User: The target is a YopX protein domain-containing protein from Bacteroidota.

Target sequence: MIPFKEIKIGDFIMANNDGDIRQGEVTDINGDEKQICVDTGQEFWYELNQLSAIPLTEEQLLKLKFTKEQHEDGSVKYKKDSFRILIHSKDEFSNFEIWYRDEKRHITQPIGVHNLQNHFHDMTKVYLNEAISN

Starting antibody Fv, numbered sequentially along each chain: VH: EVQLVQSGAEVKKPGSSVKVSCKASGGSFRDSSISWVRQAPGQGLEWMGGIIPIDGTTNYAQKFQGRVTITADESTSTAYMELSSLRSEDTAVYYCARGPPQSYGSYLDSWGQGTLVTVSS VL: NFMLTQPHSVSESPGKTVTISCTRSSGDIGDSFVYWYQQRPGSAPTTVIYRNYKRPSGVPDRFSGSIDSSSNSASLTISGLKTEDEADYYCQSLDRSIRNGVFGGGTKLTVL

This is the structural model for those sequences.
Amino acid sequence: MIPFKEIKIGDFIMANNDGDIRQGEVTDINGDEKQICVDTGQEFWYELNQLSAIPLTEEQLLKLKFTKEQHEDGSVKYKKDSFRILIHSKDEFSNFEIWYRDEKRHITQPIGVHNLQNHFHDMTKVYLNEAISN
Amino acid sequence: EVQLVQSGAEVKKPGSSVKVSCKASGGSFRDSSISWVRQAPGQGLEWMGGIIPIDGTTNYAQKFQGRVTITADESTSTAYMELSSLRSEDTAVYYCARGPPQSYGSYLDSWGQGTLVTVSS
Amino acid sequence: NFMLTQPHSVSESPGKTVTISCTRSSGDIGDSFVYWYQQRPGSAPTTVIYRNYKRPSGVPDRFSGSIDSSSNSASLTISGLKTEDEADYYCQSLDRSIRNGVFGGGTKLTVL
């Protein structure tokens, strides 16, 4: 279950409608009812227990237009403009680093795509979904 | 393709009321929100309020509270906006516009042709 | 409760680029999506940008939207200006606290 305060307009998350689980974009938030509007091809309001993270993987980073740089020591760097993600061993997304210019963060647990989107915006002031929309 | 067709132009006296209709076709009325937006001559767009037809939930801009009533008739796929206690400054083109099914006052993806309401003595 | 402030008018020559700003007075511009509408004289508005950046089908790719969190603003950029782009342009965003659709004051674009 995603904590309510982690969810922002424009985040990508999974929405479960009676076993039909689809990826969608957060389009609206109701703080009083703790409901989230998600567009999976159609907009609908969801309870928090119907929502889950899209696991961050190489596939998701490539969909987000990151470019991959493989290193001889087995590490992988994913780049988008000046934003960097360093994965210390291929496909190990449980302990890695992100940075933008002189700001660095160490991620010590698996995170969702929405968490990366929030870090990306907080660090760069650019929304990650902007970088892939146009 | 959703189309919104509004009722015709009206001339009203100060102190009276006007009721403008907005008929939707080419899509599900239940799967929409309907907003009302007005534009005084030479002025910008002003959001008045909206309705979610499936449950009848309405919301009005503070400026129009107490004077505007927005309703919907799902059986005819028609929304209505009634503005009471008309003044000369209420002279404007009134638009209906379609938005997302559960959120009014946001993205307005289809607009009616507009209804000119003239308030004069 | 917030306002969206736009310049009253902008002008530029055909083939050039213009940027129309939309500044939010309080709260974060990113709390809700920004929408852009074009209105020609005597016509209803039409959407040129939705959800900050996206173009509806039929809108040329010379129209683009952006968000600048540092200045708390959104922008509509029109490149390769054509005379048919001469119109009024409005930004809009939802005030989620009161559920009101807030419009900017509008910008008259002159292409000359």
């Amino acid at each position: 279950m995603i904590p309510f305060k982690e969810i922002k307009i424009g985040d990508f998350i999974m929405a479960n409608n009676d076993g039909d689980i689809r990826q969608g974009e957060v389009t609206d938030i109701n703080g009083d009812e703790k409901q989230i509007c998600v567009d999976t091809g159609q907009e609908f309001w969801y309870e928090l227990n119907q929502l889950s993270a899209i696991p961050l993987t190489e596939e998701q980073l490539l969909k987000l237009k990151f470019t991959k740089e493989q290193h001889e020591d087995g590490s992988v760097k994913y780049k988008k403009d000046s934003f960097r993600i360093l994965i210390h061993s291929k496909d190990e997304f449980s302990n890695f680093e992100i940075w933008y210019r002189d700001e660095k963060r160490h991620i010590t647990q698996p995170i969702g795509v929405h968490n990366l989107q929030n870090h990306f915006h907080d660090m760069t002031k650019v929304y990650l979904n902007e970088a892939i929309s146009n | 393709e959703v189309q919104l067709v509004q009722s015709g132009a009206e001339v009203k006296k100060p102190g009276s009321s006007v009721k403008v209709s907005c008929k939707a076709s080419g899509g599900s009325f239940r799967d929409s929100s309907i907003s009302w937006v007005r534009q005084a001559p030479g002025q910008g767009l002003e959001w008045m309020g909206g309705i979610i037809p499936i449950d009848g939930t309405t919301n009005y801009a503070q400026k129009f509270q107490g004077r505007v009533t927005i309703t919907a008739d799902e059986s005819t796929s028609t929304a209505y906006m009634e503005l009471s206690s008309l003044r000369s400054e209420d002279t404007a083109v009134y638009y209906c516009a379609r938005g997302p099914p559960q959120s009014y006052g946001s993205y307005l993806d289809s607009w009616g042709q507009g209804t000119l309401v003239t308030v004069s003595s | 409760n917030f306002m969206l402030t736009q310049p009253h008018s902008v002008s530029e020559s055909p083939g050039k680029t213009v940027t129309i700003s939309c500044t939010r007075s309080s709260g974060d511009i990113g709390d809700s999506f920004v929408y852009w509408y074009q209105q020609r004289p005597g016509s209803a508005p039409t959407t040129v940008i939705y959800r900050n950046y996206k173009r509806p089908s039929g809108v040329p790719d010379r129209f683009s939207g952006s968000i600048d969190s540092s200045s708390n603003s959104a922008s509509l950029t029109i490149s390769g200006l054509k005379t048919e782009d001469e119109a009024d342009y409005y930004c809009q965003s939802l005030d989620r606290s009161i559920r009101n659709g807030v419009f900017g004051g509008g910008t008259k674009l002159t292409v000359l």

All structures and binding effects here are computed predictions, not measurements.

The first design is heavy Q102A + light S32L + light Y53R. Heavy Q102 hydrogen-bonds to and rests on target W45, light S32 grazes target I9, and light Y53 lies against target N129 and E130. Would this variant lose grip?

Reply: Yes, its predicted grip loosens sharply, so the starting design stays the parent. No reliable pose emerges. Removing two side chains that contact the target may be responsible, but their effects cannot be separated.

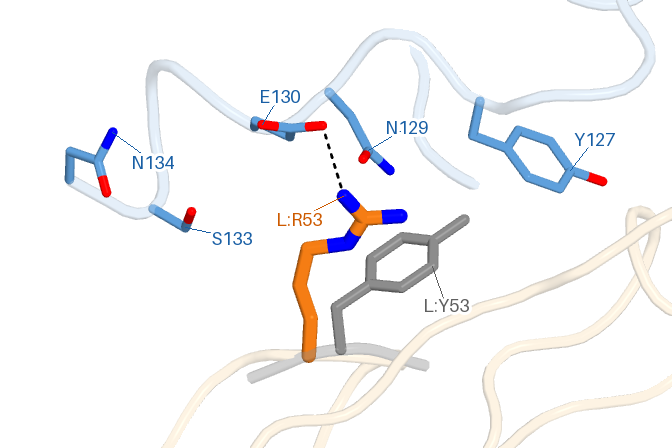
Light Y53R near target Y127, N129 and E130, with the old side chain gray, the new one orange and target residues blue. Only one of the repeated predictions is pictured each time, with dashes for its possible hydrogen bonds; the description keeps to bonds found in a majority of the models.

User: Does heavy S103T + light R96F improve or worsen binding? Heavy S103 hydrogen-bonds to target D28, and light R96, in CDR-L3, to the backbone of target I29.

Reply: It greatly worsens predicted binding, and the parent stands. The antibody cannot be placed with confidence. Phenylalanine's side chain cannot donate arginine's hydrogen bond, and threonine's extra methyl might crowd its neighbors.

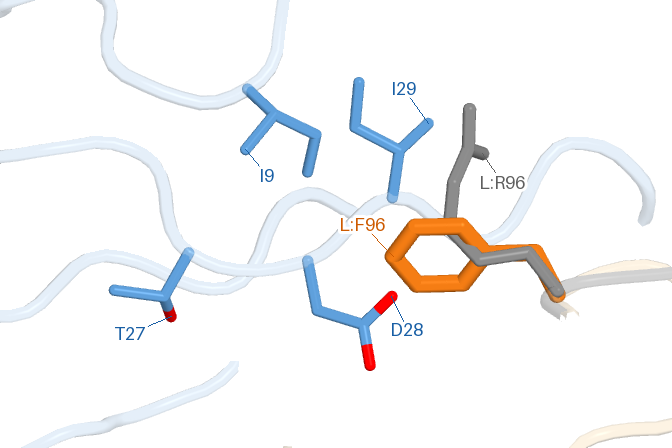
Light R96F, overlaid on the parent's pose, near target D28 and I29.

User: Does heavy Q102G + light K54R make a weaker binder? Heavy Q102, in CDR-H3, holds target W45, while light K54, in CDR-L2, forms a salt bridge with target E25.

Reply: No, a stronger one is predicted, and it becomes the parent. Light R54 keeps the salt bridge. Heavy G102 only brushes target D28, C37, E43 and W45, and light R99 loses its hydrogen bond to the target I29 backbone. These contacts do not explain the gain.

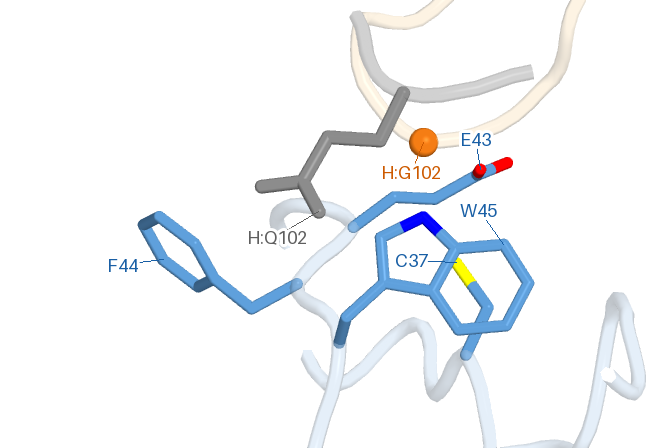
Heavy Q102G beside target C37, E43 and W45.

User: Say we engineer in heavy S33T + light D31R. Heavy S33, in CDR-H1, has no steady contact, and light D31, in CDR-L1, skims target I9. Gain, loss, or no real change?

Reply: A large predicted loss, so neither edit is kept. There is no dependable pose to explain it, though swapping a short acid for a long cation at the interface's edge could be disruptive.

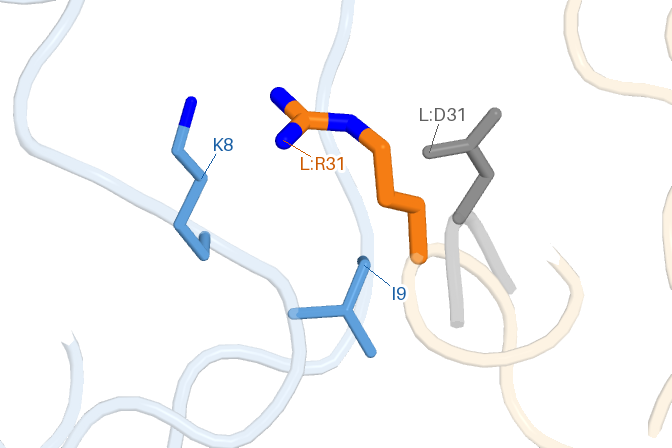
Light D31R, overlaid on the parent's pose, near target K8 and I9.

User: Heavy Y104 in CDR-H3 and light N100 in CDR-L3 both lack steady target contacts. What's the effect of heavy Y104P + light N100Q?

Reply: Positive, by prediction, making this the new parent. Neither new residue engages the target steadily. However, heavy P101 now rests on target E43 and makes a backbone hydrogen bond to target W45, and heavy S103 regains its starting bond to target D28. Proline may shape CDR-H3 so that its neighbors sit better, although the light edit could contribute.

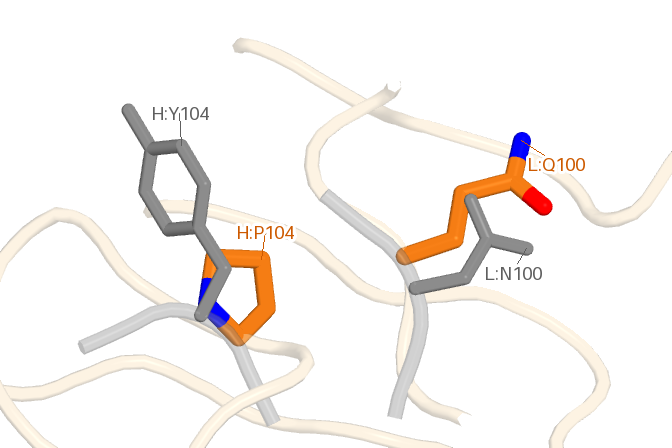
Heavy Y104P and light N100Q, with no target residue close enough to draw.

User: In CDR-L1, light G30 grazes target I9 and Y127, while light F33 covers target I9, G10, E25 and T27. Would light G30M + light F33N lose grip?

Reply: Yes, the modelled grip is far looser, and the parent is unchanged. No trustworthy pose appears. Small, polar asparagine probably cannot replace the ring's broad surface, and methionine may not fit where glycine sits.

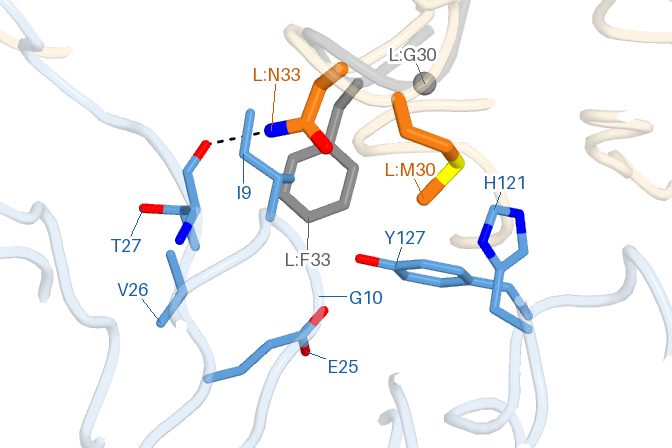
Light F33N and light G30M near target I9, G10, T27 and Y127.

User: Can you tell me whether heavy D31L + light Y53R + light R55G improves or worsens binding? Heavy D31 brushes target Q42, light Y53 lies along target N129, E130 and S133, and light R55 just reaches target N134.

Reply: It worsens computed binding considerably, so the parent stays. The pose is uncertain. Arginine again replaces the ring at light 53, which suggests that flat packing matters there, but the other edits may share the blame.

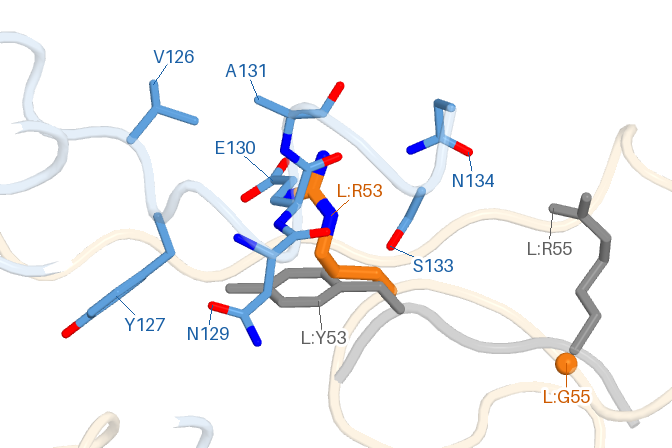
Light Y53R and light R55G, overlaid on the parent's pose, near target N129, E130, S133 and N134.

User: Does heavy P101G + heavy G102Q + light Y53F weaken the binder? Heavy P101 contacts target E43 and W45, heavy G102 skims target W45, and light Y53 meets target N129, E130 and S133.

Reply: No, it is predicted to bind more strongly, and all three edits carry forward. Heavy G101 only grazes target E43, while the restored heavy Q102 takes over the backbone hydrogen bond to target W45. Light F53 keeps tyrosine's contacts, adding packing against target Y127 and a backbone hydrogen bond to target N134. Dropping the hydroxyl may let the ring settle better, though that edit is not tested alone.

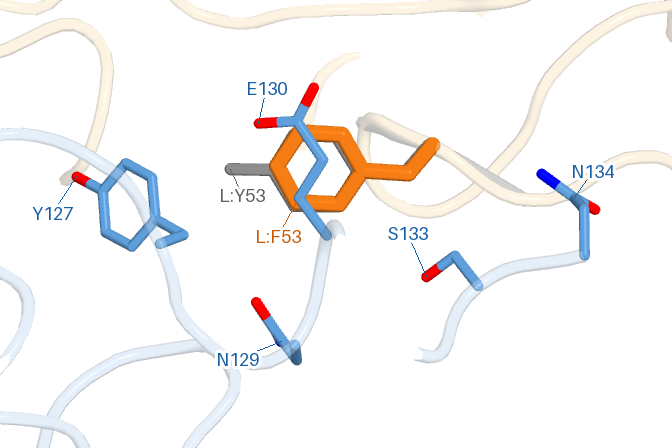
Light Y53F among target Y127, N129, E130, S133 and N134.

User: Say we make light G30W + light F53R + light R99M. Light G30 brushes target I9 and Y127, and light F53 has the contacts just described. Light R99 pairs with target D28 and again bonds to the target I29 backbone. Gain, loss, or no real change?

Reply: A steep computed loss, leaving the parent in place. No credible pose results. Each edit is a plausible cause: tryptophan adds great bulk, arginine removes a ring, and methionine cannot form a salt bridge.

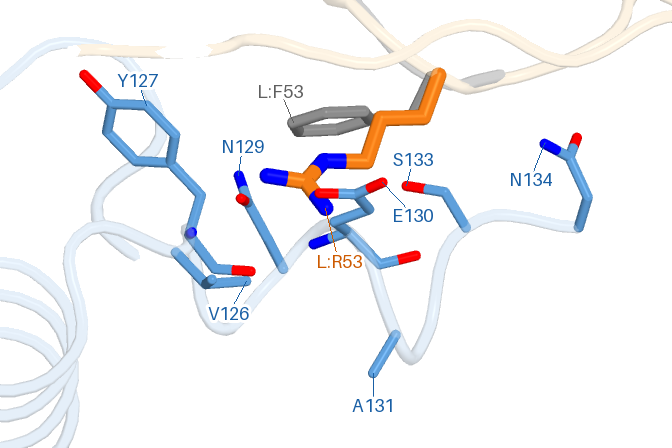
Light F53R, overlaid on the parent's pose, near target Y127, N129 and E130.

User: What's the effect of light F53Y + light L94S? Light F53 sits against the target patch from Y127 to N134, and light L94, in CDR-L3, just reaches target D28.

Reply: Negative, strongly so in the prediction, and the parent is kept. Light Y53 retains the ring's contacts except with target Y127, and light S94 has no steady contact. Elsewhere, heavy Q102 loses its bond to target W45 and light R96 its packing against target I29. Earlier parents tolerate tyrosine, so part of the cost may come from serine unsettling the nearby loops.

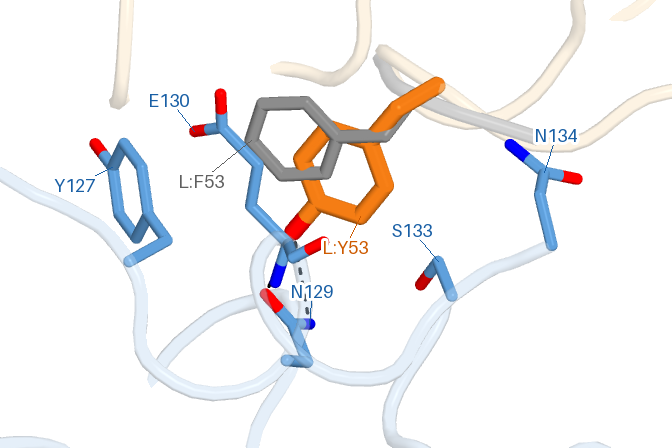
Light F53Y beside target Y127, N129, E130 and S133.

User: Heavy S103 hydrogen-bonds to target D28, and light R51, in CDR-L2, forms salt bridges with target E25, D39 and E43. Would heavy S103R + light R51T lose grip?

Reply: Yes, its expected grip is much looser, so the parent remains. The antibody adopts a different pose, with heavy R103 lying against target T27 and D28 and forming salt bridges with target D28 and E43. Light T51 merely brushes target W45. The new arginine apparently cannot substitute for one seated in the acidic cluster.

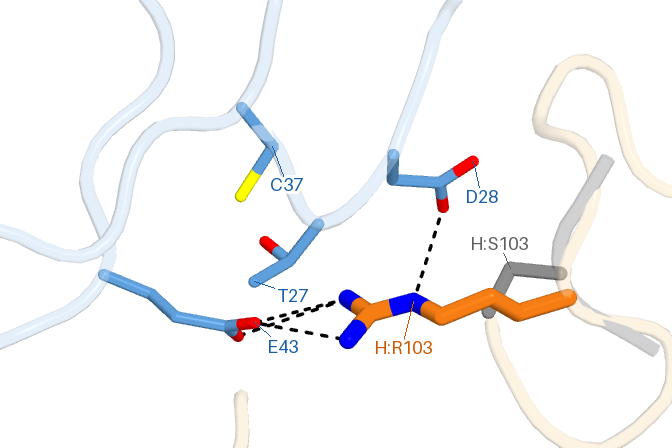
Heavy S103R, with the parent overlaid on the variant's pose, near target T27, D28 and E43.

User: Does heavy G101N + light R96I improve or worsen binding? Heavy G101 grazes target E43, while light R96 rests on target I29 and hydrogen-bonds to its backbone.

Reply: It markedly worsens modelled binding, and both edits are dropped. The antibody's placement is unresolved. Isoleucine offers packing but no side-chain hydrogen bond, and asparagine may restrict a turn that glycine allows.

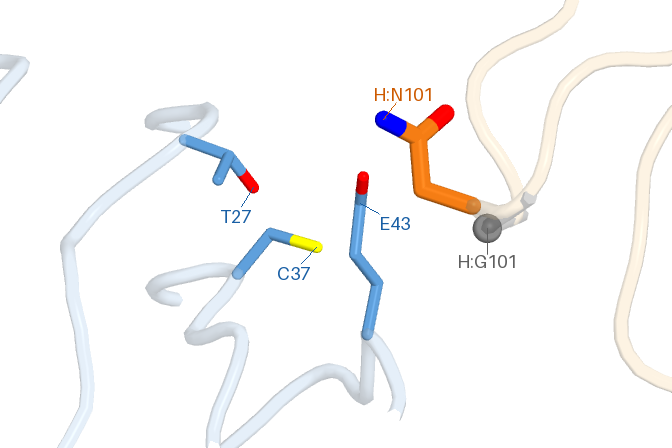
Heavy G101N, overlaid on the parent's pose, near target T27, C37 and E43.

User: Does light F53M + light R96L make a weaker binder? Light F53 lies against target Y127, N129, E130 and S133 and bonds to target N134, while light R96 holds target I29.

Reply: Yes, far weaker by prediction, so the parent stays. No convincing pose forms. Flexible methionine may be a poor stand-in for a flat ring, and leucine lacks arginine's hydrogen-bonding tip.

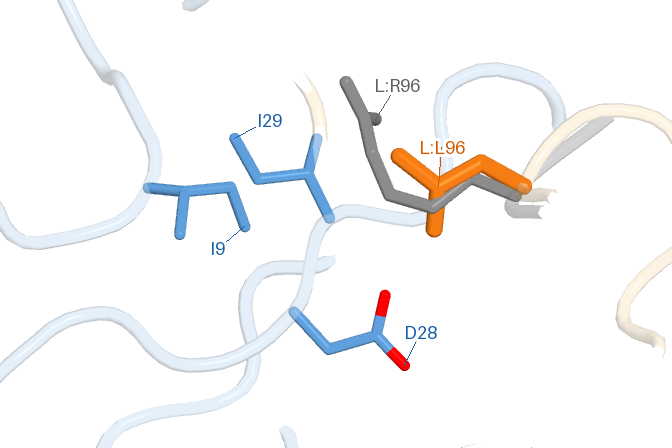
Light R96L, overlaid on the parent's pose, near target I9, D28 and I29.

User: Say we introduce light F33H + light R55H + light R96V. Light F33 covers target I9, G10, E25 and T27. Light R55 now rests on target N134 and makes a backbone hydrogen bond to it, and light R96 holds target I29. Gain, loss, or no real change?

Reply: A large predicted loss, and the parent is retained. Without a reliable pose the cause is uncertain, but histidine is smaller and more polar than phenylalanine, and valine cannot supply arginine's bond to the target backbone.

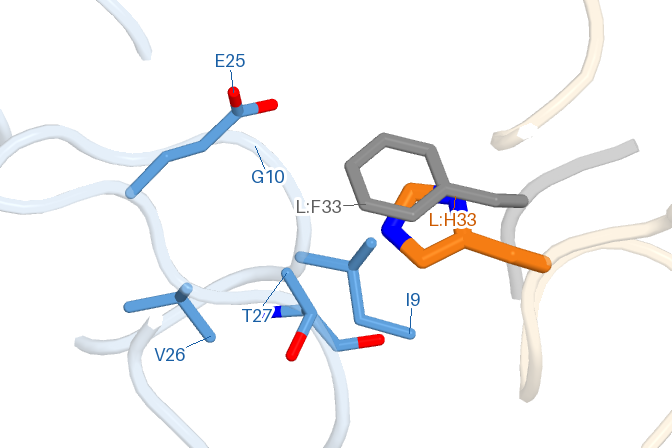
Light F33H near target I9, G10, E25 and T27.

User: Which design is best overall, and what does this target want?

Reply: The best is the current parent, which differs from the start by heavy P101G + heavy Y104P + light Y53F + light K54R + light N100Q. Its predicted binding is far better, with a confidently modelled interface.

Final sequence: VH: EVQLVQSGAEVKKPGSSVKVSCKASGGSFRDSSISWVRQAPGQGLEWMGGIIPIDGTTNYAQKFQGRVTITADESTSTAYMELSSLRSEDTAVYYCARGPGQSPGSYLDSWGQGTLVTVSS VL: NFMLTQPHSVSESPGKTVTISCTRSSGDIGDSFVYWYQQRPGSAPTTVIYRNFRRPSGVPDRFSGSIDSSSNSASLTISGLKTEDEADYYCQSLDRSIRQGVFGGGTKLTVL

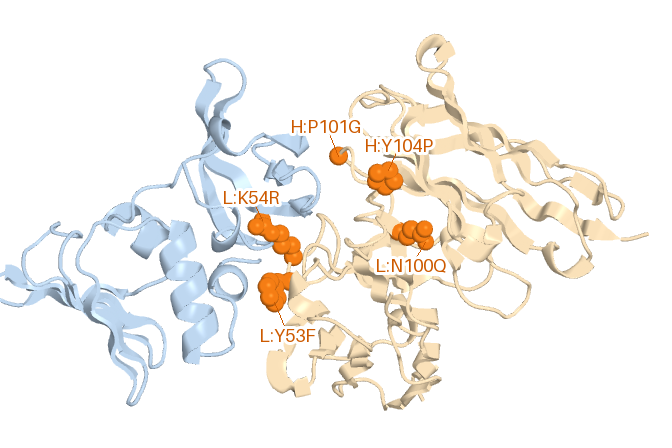
The whole final complex, with the target pale blue, the binder pale orange and side chains that differ from the start as orange spheres.

The predictions favor arginines facing the target's acids: light R51 at target E25, D39 and E43, light R54 at target E25, and light R99 at target D28. Light R96 and R99 also bond to the target I29 backbone. Phenylalanine suits both packing sites, light 33 over target I9, G10, E25 and T27, and light 53 against target Y127, N129, E130 and S133.

In CDR-H3, the favored combination is heavy G101 and P104 flanking heavy Q102, whose backbone bonds to target W45, and small, polar heavy S103, which bonds to target D28. Further contacts join heavy D31 to target Q42, light R55 to target N134, and framework light I67 and S69 to target Y127 and H121, respectively.

The predictions argue against hydrophobic replacements for light R96, losing the ring at light 53, polar replacements for light F33, and removing the charge at light 51 or 99. Every design combines edits, so these preferences are inferences rather than isolated effects.